# A nanobody against the RNA-binding protein YhbY

The target is YhbY from Catenibacterium, an RNA-binding protein involved in ribosome assembly. The sequence used may be a single domain of it.

Target sequence: MLNSKQKKFLRSEAHNLKPIFQVGKDGVGEKQINSINDALKAKELIKVKLLDTCPETVNEVALEISMGTKADVVHIIGHTIVFYKSSEKGIYKI

Starting nanobody, 118 residues: QVQLVETGGGLVQAGGSLRLSCATSGFTFSDYSLGWYRQAPGKERELVASINDDDRTLYADSVKGRFTISRDNAKNTISLEMNSLKPDDTAVYYCNIGDISGRGTKNWGQGTQVTVSS

The predicted pose of the binder on its target:
């Protein structure tokens, strides 16, 4: 569970990241959740963007991804969600 | 499963006060903005107040100065203190994840009825 200080640090680190996943008209599915989890293991901190065609709300997508990956939701900015999950690599020192 | 349970509604005279409570489970409460919504008969559900994960609050213009939203991360609850109630505040009140944009999730509770008589 991230505290406020950890979230502020990770939000700063995420500022210049580009989204590496997009959620479109089919919403977020199990296959995409698995790919997101693999990216979290490699990078620890990622952005996911919702396309205008996505039928789910940004909060709904955040819930589905966080529940499926056990990642923390660091920030929700319009249609973009920042996720964090620690790994053995220790890329981010929190 | 995400669950949201609203309590504290009732019948009150205009000018009176009520305090609503929303118990939540099934998600990491501290990660989300949460809001109170209301739906009067024949009208669409509208966001009344929201509180983000840093305790920043937003209010609909119709309730500013009269309603106060708060959150308790230890109990996974949000509350709505409603003062100076008006007949126009009569509605079923719901909580959900979301902010003033009105974009909740599909997981709605049963709500709690607030009725303000003149």
């Amino acid at each position: 569970m991230l505290n406020s200080k950890q979230k502020k640090f990770l939000r700063s680190e995420a500022h210049n990241l580009k989204p590496i996943f997009q959620v479109g008209k089919d919403g977020v599915g199990e296959k995409q959740i698995n790919s997101i989890n693999d990216a979290l293991k490699a990078k620890e901190l990622i952005k996911v963007k919702l396309l205008d065609t996505c039928p789910e709300t940004v909060n709904e997508v955040a819930l589905e991804i966080s529940m499926g990956t056990k990642a923390d939701v660091v920030h929700i900015i319009g249609h973009t969600i920042v996720f964090y999950k620690s790994s053995e690599k220790g890329i981010y020192k929190i | 499963q995400v669950q949201l349970v609203e309590t504290g509604g009732g019948l009150v005279q205009a000018g009176g006060s009520l305090r609503l409570s929303c118990a939540t489970s099934g998600f990491t409460f501290s990660d989300y903005s949460l809001g109170w919504y209301r739906q009067a008969p024949g009208k669409e559900r509208e966001l009344v107040a929201s509180i983000n994960d840093d305790d920043r609050t937003l209010y609909a213009d119709s309730v500013k100065g009269r309603f106060t939203i708060s959150r308790d991360n230890a109990k996974n609850t949000i509350s709505l203190e409603m003062n100076s109630l008006k007949p126009d505040d009569t509605a079923v009140y719901y909580c959900n994840i979301g902010d003033i944009s009105g974009r909740g999730t599909k997981n709605w509770g049963q709500g709690t009825q607030v009725t303000v008589s003149s």

Numbering runs sequentially along each chain and follows no antibody scheme. The target's site includes helical Lys7, Arg11, Val58, Asn59, Glu60, Ala62, Leu63, Ser66 and Met67, strand residues Asp72, Val73 and Ile76, and loop residues Met1 and Thr57.

Every structure here, and every gain or loss in binding, is a computational estimate rather than a measurement. Each step mutates the template, meaning the best design so far, and is compared with it.

## Step 1: G104P

Is binding to the target enhanced by the G104P variant?

Prediction: Yes, it is enhanced. In the binder's CDR3, Gly104 makes a backbone hydrogen bond to target Thr57, whereas proline only grazes that residue. Elsewhere, binder Val2 gains packing on target Leu63 and binder Tyr32 on target Ala62, while binder Thr105 loses Leu63. Proline restricts the backbone, so it may hold the loop in a useful shape. G104P enters the template.

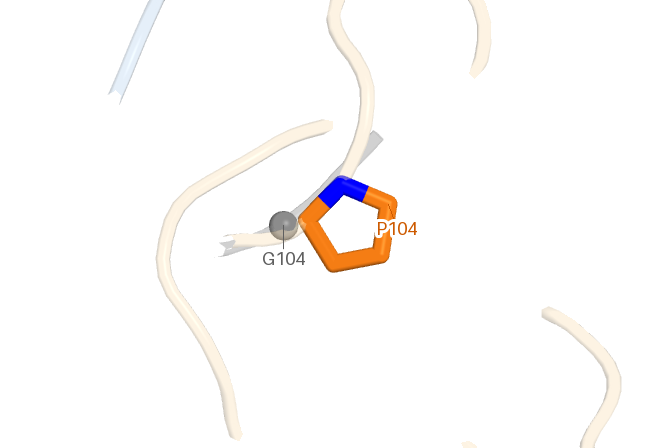
G104P is shown with the old residue in gray and the new in orange; target residues, blue in close-ups, are too distant to be drawn here. The close-ups each come from a single predicted structure, whose polar contacts are dashed; some don't hold up in repeat predictions, and the text doesn't count them.

## Step 2: G26E

Would G26E be likely to compromise the binder's hold on the target?

Prediction: Yes, severely. Gly26, in the binder's CDR1, only brushes target Met67, and with glutamate no reliable complex emerges. So faint a contact does not explain the loss, although the loop may need glycine's backbone freedom. The template keeps Gly26.

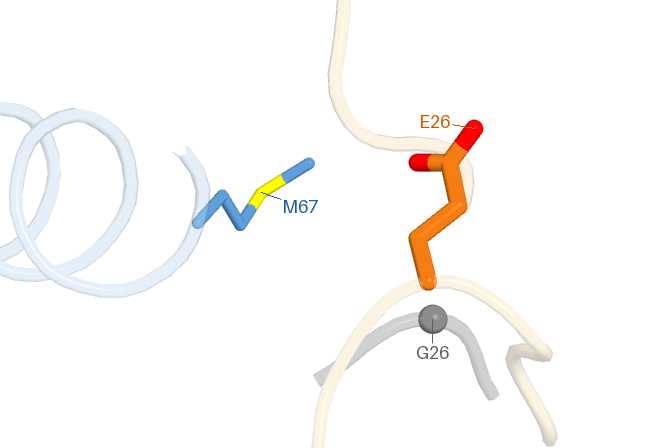
G26E is shown with target Met67.

## Step 3: Y32V+R103S

What consequence does Y32V+R103S have for binding?

Prediction: Binding becomes much weaker. The binder's CDR1 Tyr32 rests on target Ala62, Leu63 and Ile76. Its CDR3 Arg103 lies against target Thr57 and hydrogen-bonds through its backbone to Asn59. With both shortened, the binder cannot be placed with confidence. Lost packing is a plausible cause, but the two effects cannot be separated. Neither mutation is kept.

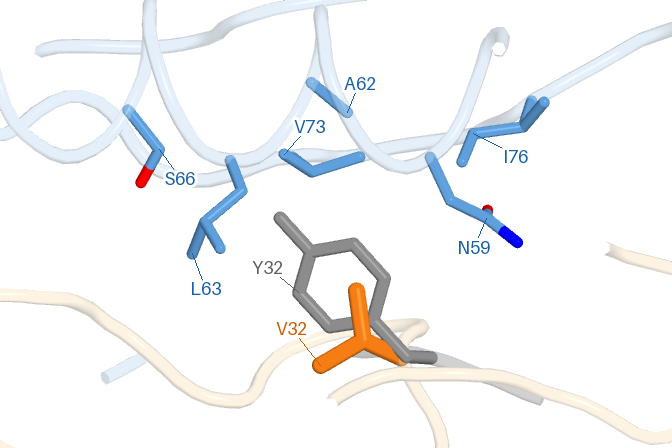
Y32V is shown with target Asn59, Ala62, Leu63, Ser66, Val73 and Ile76.

## Step 4: Y32S

If Y32S is introduced, what happens to binding?

Prediction: Binding decreases sharply, and no dependable pose is found. This time binder Tyr32 changes alone. A small, polar serine probably cannot cover the nonpolar patch that the ring occupies on target Ala62, Leu63 and Ile76. Tyrosine stays.

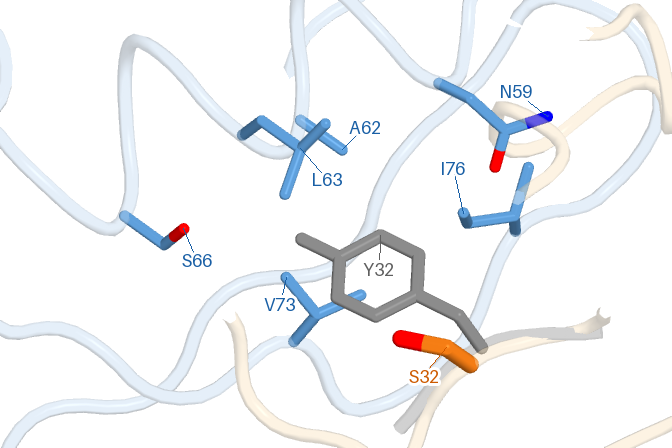
The Y32S variant is laid onto the earlier design's pose, near target Ala62, Leu63, Val73 and Ile76.

## Step 5: T105S

Suppose T105S were present. Would the nanobody become a poorer binder?

Prediction: Yes, a far poorer one. The binder's CDR3 Thr105 sits against target Asn59 and Glu60, while the serine variant has no convincing placement. Serine keeps the hydroxyl but lacks the methyl group, suggesting that threonine's branched shape supports the packing or the loop conformation. The template is unchanged.

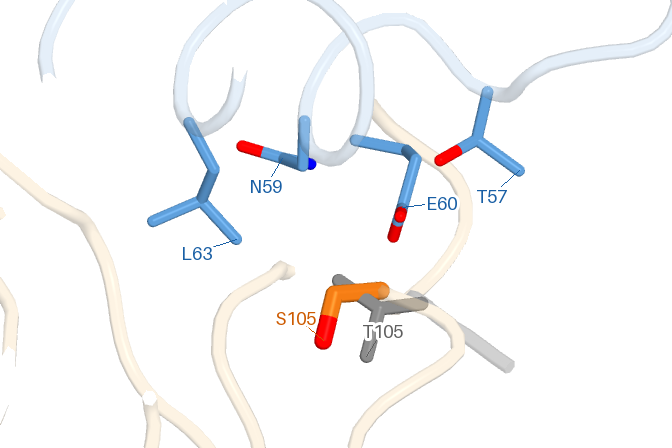
T105S is shown with target Thr57, Asn59, Glu60 and Leu63.

## Step 6: G102R

Does G102R enhance binding to the target?

Prediction: No, binding is greatly diminished. Gly102, in the binder's CDR3, makes only glancing contact with target Val58 and Asn59. Arginine packs against target Val58 and Ile76 and hydrogen-bonds to the Ile76 backbone. These added contacts do not explain the result; fitting a long, charged chain beside nonpolar residues may cost more than it returns. Arginine is not adopted.

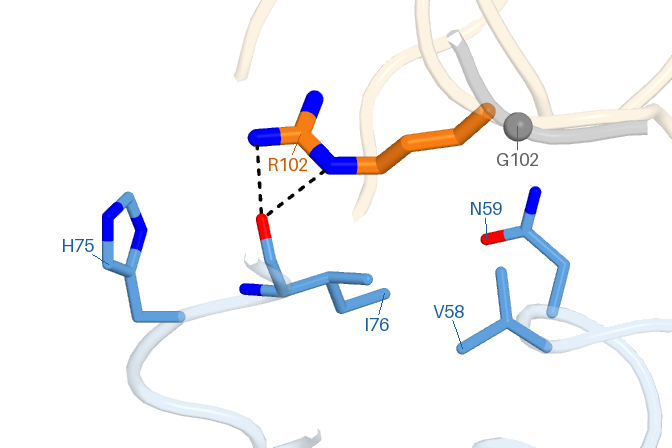
G102R is shown with target Val58, Asn59, His75 and Ile76.

## Step 7: D31T

Is D31T likely to loosen the binder's grip?

Prediction: Yes, considerably. The binder's CDR1 Asp31 forms a salt bridge with target Lys7 and packs against Val73, though it also lies near the like-charged Asp72. Neutral threonine gives no trustworthy complex. The attraction to Lys7 may therefore outweigh any repulsion from Asp72. Aspartate remains.

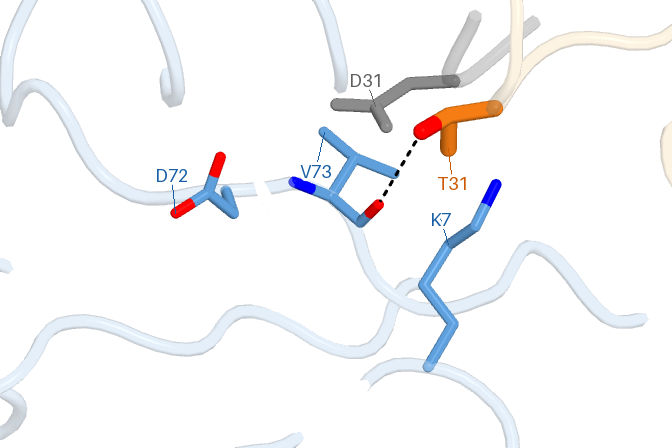
D31T is shown with target Lys7, Asp72 and Val73.

## Step 8: D31N+P104G

How does D31N+P104G affect binding?

Prediction: Binding becomes much weaker, with no settled pose. Asparagine resembles binder Asp31 in shape but lacks the charge for a salt bridge to target Lys7. Glycine at binder position 104, beside target Thr57, undoes the gain of step 1. Both may contribute, so this is not a clean test of charge. Both are discarded.

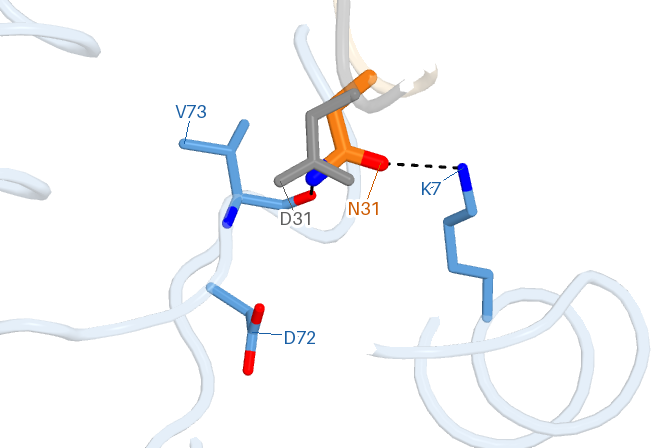
D31N is shown with target Lys7, Asp72 and Val73.

## Step 9: G26R+T28N

What happens to binding when G26R+T28N is introduced?

Prediction: Binding drops steeply. In the binder's CDR1, Gly26 lightly touches target Met67 and Thr28 packs against target Met1. The double variant cannot be reliably docked. Arginine may disturb the loop, or the more polar asparagine may suit methionine poorly, but neither is tested alone. The template stands.

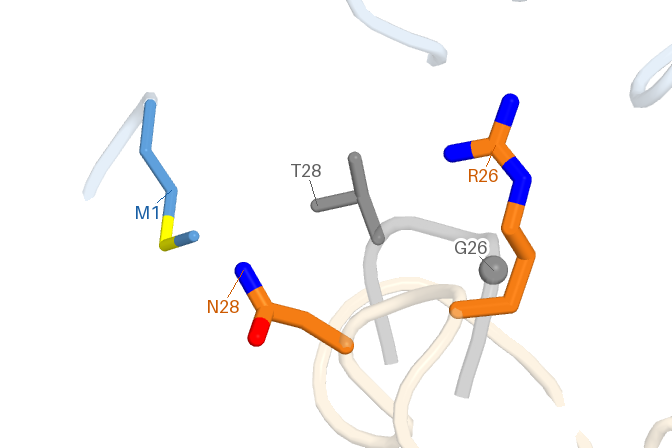
The G26R+T28N variant is laid onto the earlier design's pose, with target Met1.

## Step 10: Y32W

With Y32W in place, would this be a poorer binder?

Prediction: Yes, a much poorer one. Like binder Tyr32, tryptophan packs against target Ala62 and Leu63, but it gives up Ile76 and picks up Asn59 and Val73. Neighboring binder Asp31 loses its own packing on Val73. The larger ring system seems to shift the local fit, so being aromatic is not enough. Tryptophan is left out.

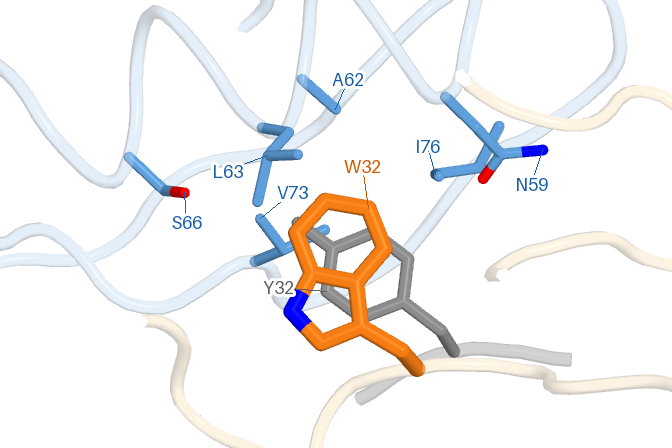
Y32W is shown with target Asn59, Ala62, Leu63, Ser66, Val73 and Ile76.

## Step 11: G26S+S30I

Is binding enhanced by the G26S+S30I variant?

Prediction: No, it is heavily diminished, and the placement is uncertain. Binder Gly26 skims target Met67, and Ser30, also in CDR1, hydrogen-bonds through its backbone to target Lys7. Isoleucine could in principle keep that bond, so altered loop shape is a possible explanation. Either mutation could be responsible, and neither is retained.

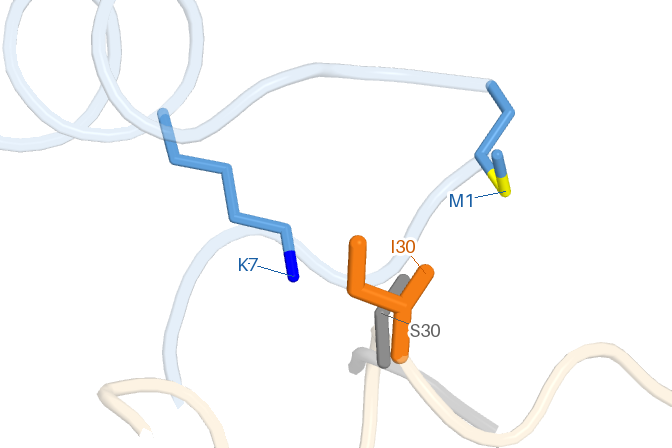
S30I is shown with target Met1 and Lys7.

## Step 12: D53F

Would D53F compromise the hold on the target?

Prediction: Yes, the hold likely weakens. In this template, the binder's CDR2 Asp53 forms a salt bridge with target Arg11. Phenylalanine instead lies against target Lys7 and Arg11. That packing apparently fails to make up for a charge pair that nothing replaces. The template keeps Asp53.

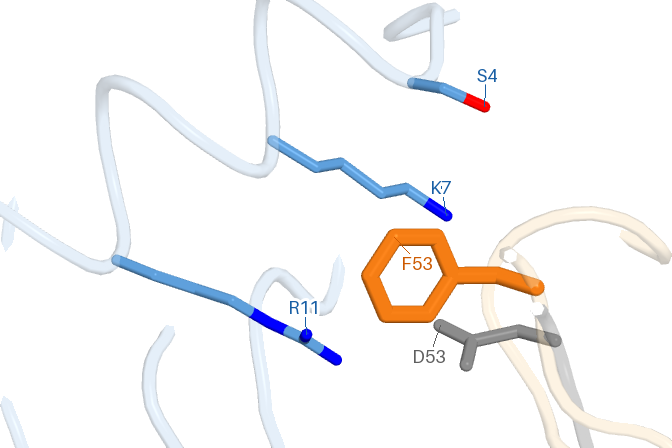
D53F is shown with target Ser4, Lys7 and Arg11.

## Step 13: D31R+Y32V

What does D31R+Y32V do to binding?

Prediction: Binding becomes far weaker, with no credible pose. Arginine at binder position 31 could in principle pair with target Asp72, but it replaces the salt bridge to Lys7 with a like charge. Valine at position 32 removes the ring from target Ala62, Leu63 and Ile76. Either could account for the loss, and neither carries forward.

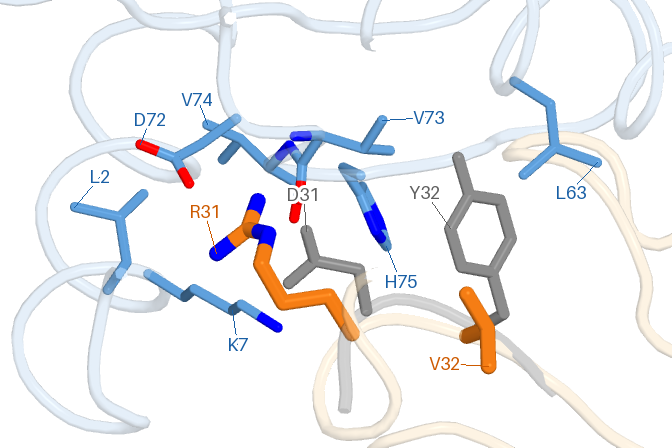
The D31R+Y32V variant is laid onto the earlier design's pose, near target Lys7, Leu63, Asp72 and Val73.

## Step 14: G98N

If G98N is introduced, how does binding respond?

Prediction: Binding decreases greatly. Gly98, in the binder's CDR3, scarcely reaches target Asn59, yet the asparagine variant has no well-defined placement. The contacts offer little explanation; there may be no room for this side chain, or the loop may need glycine's flexibility. Gly98 stays.

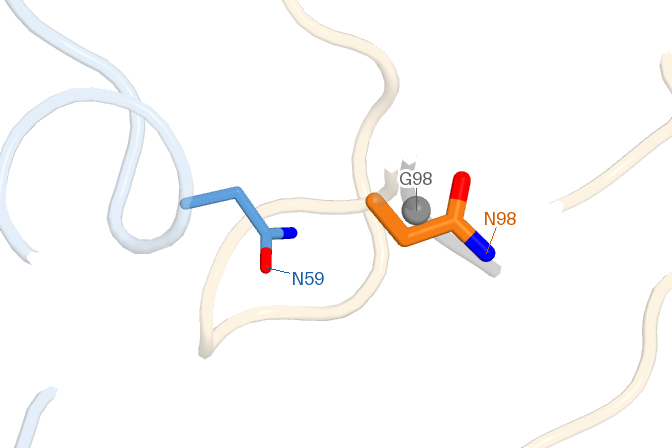
The G98N variant is laid onto the earlier design's pose, with target Asn59.

## Step 15: Y32H+P104H

Suppose Y32H+P104H were present. Would the binder be poorer?

Prediction: Yes, far poorer, and without a reliable pose. Histidine at binder position 32 offers a smaller, more polar ring to target Ala62, Leu63 and Ile76. At position 104, near target Thr57, it removes proline's backbone restraint. Their separate costs are unknown, and both are set aside.

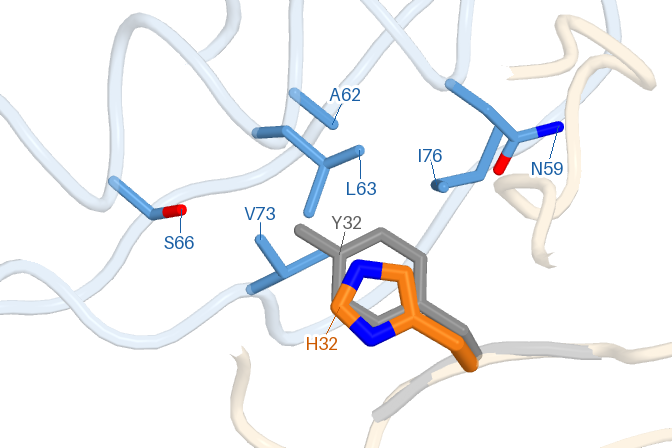
Y32H is shown with the variant laid onto the earlier design's pose, near target Ala62, Leu63, Val73 and Ile76.

## Step 16: G102T

Does the G102T variant show enhanced binding?

Prediction: Yes, binding is enhanced. Where binder Gly102 only grazes target Val58 and Asn59, threonine packs against Val58 and hydrogen-bonds to Asn59. With a methyl and a hydroxyl, it suits this pairing of nonpolar and polar neighbors. The contrast with arginine suggests that the spot rewards a compact side chain. G102T joins G104P in the template.

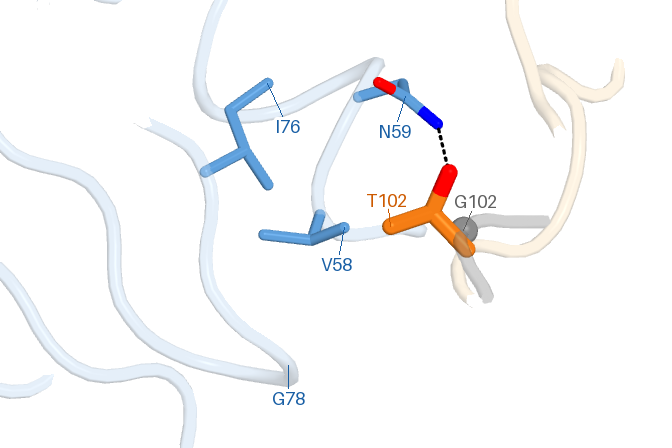
G102T is shown with target Val58, Asn59, Ile76 and Gly78.

## Step 17: Y32F+D53P

Would Y32F+D53P be likely to compromise the binder's hold?

Prediction: Unlikely; the hold probably tightens. Phenylalanine at binder position 32 keeps tyrosine's packing on target Ala62, Leu63 and Ile76 and adds Val73. Binder Asp53, which in this template pairs with both target Lys7 and Arg11, gives way to a proline that only brushes Lys7. However, binder Asp54 gains a salt bridge to Arg11, a replacement not seen with D53F. The nonpolar ring and the transferred salt bridge may both help, but neither mutation can be credited alone. Both are kept.

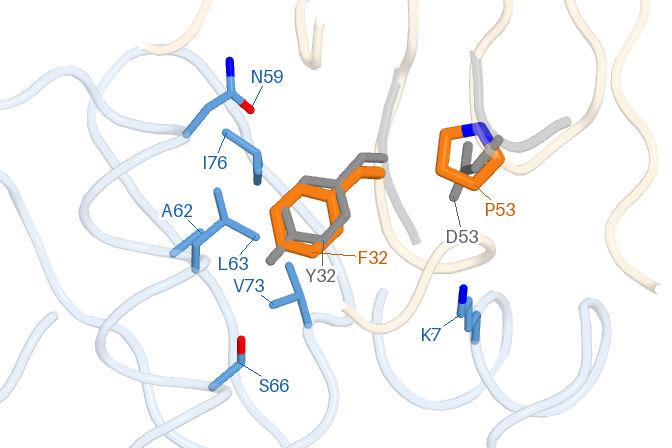
Y32F+D53P is shown with target Lys7, Asn59, Ala62, Leu63, Ser66, Val73 and Ile76.

## The resulting design

The best design overall is Y32F+D53P+G102T+G104P. It is predicted to bind far better than the starting nanobody, and its interface is modelled with confidence.

Final sequence: QVQLVETGGGLVQAGGSLRLSCATSGFTFSDFSLGWYRQAPGKERELVASINPDDRTLYADSVKGRFTISRDNAKNTISLEMNSLKPDDTAVYYCNIGDISTRPTKNWGQGTQVTVSS

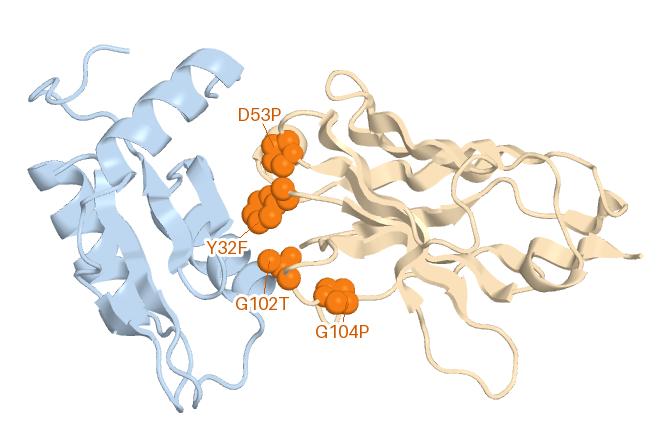
The final complex is shown with the target in pale blue, the binder in pale orange and side chains that differ from the start as orange spheres.

## What does this target want from a binder?

The predictions favor a single six-membered aromatic ring at binder position 32, covering target Ala62, Leu63, Val73 and Ile76. Binder Val2, Phe27 and Ile97 add nonpolar packing around target Leu63. They also favor acidic partners for the target's basic residues: Asp31 for Lys7, and an aspartate in CDR2 for Arg11, supplied by Asp54 when position 53 is proline.

Along target Thr57 to Glu60, the predictions favor threonine at binder positions 102 and 105 and proline at 104, with the backbones of Arg103 and Lys106 hydrogen-bonding to target Asn59 and Glu60.

They disfavor serine or tryptophan at binder position 32, arginine at 102, serine at 105, and losing either salt bridge without a substitute. Binder Gly26 and Gly98 appear best left alone despite their faint contacts, since every variant tried that changes either is predicted to bind far more weakly.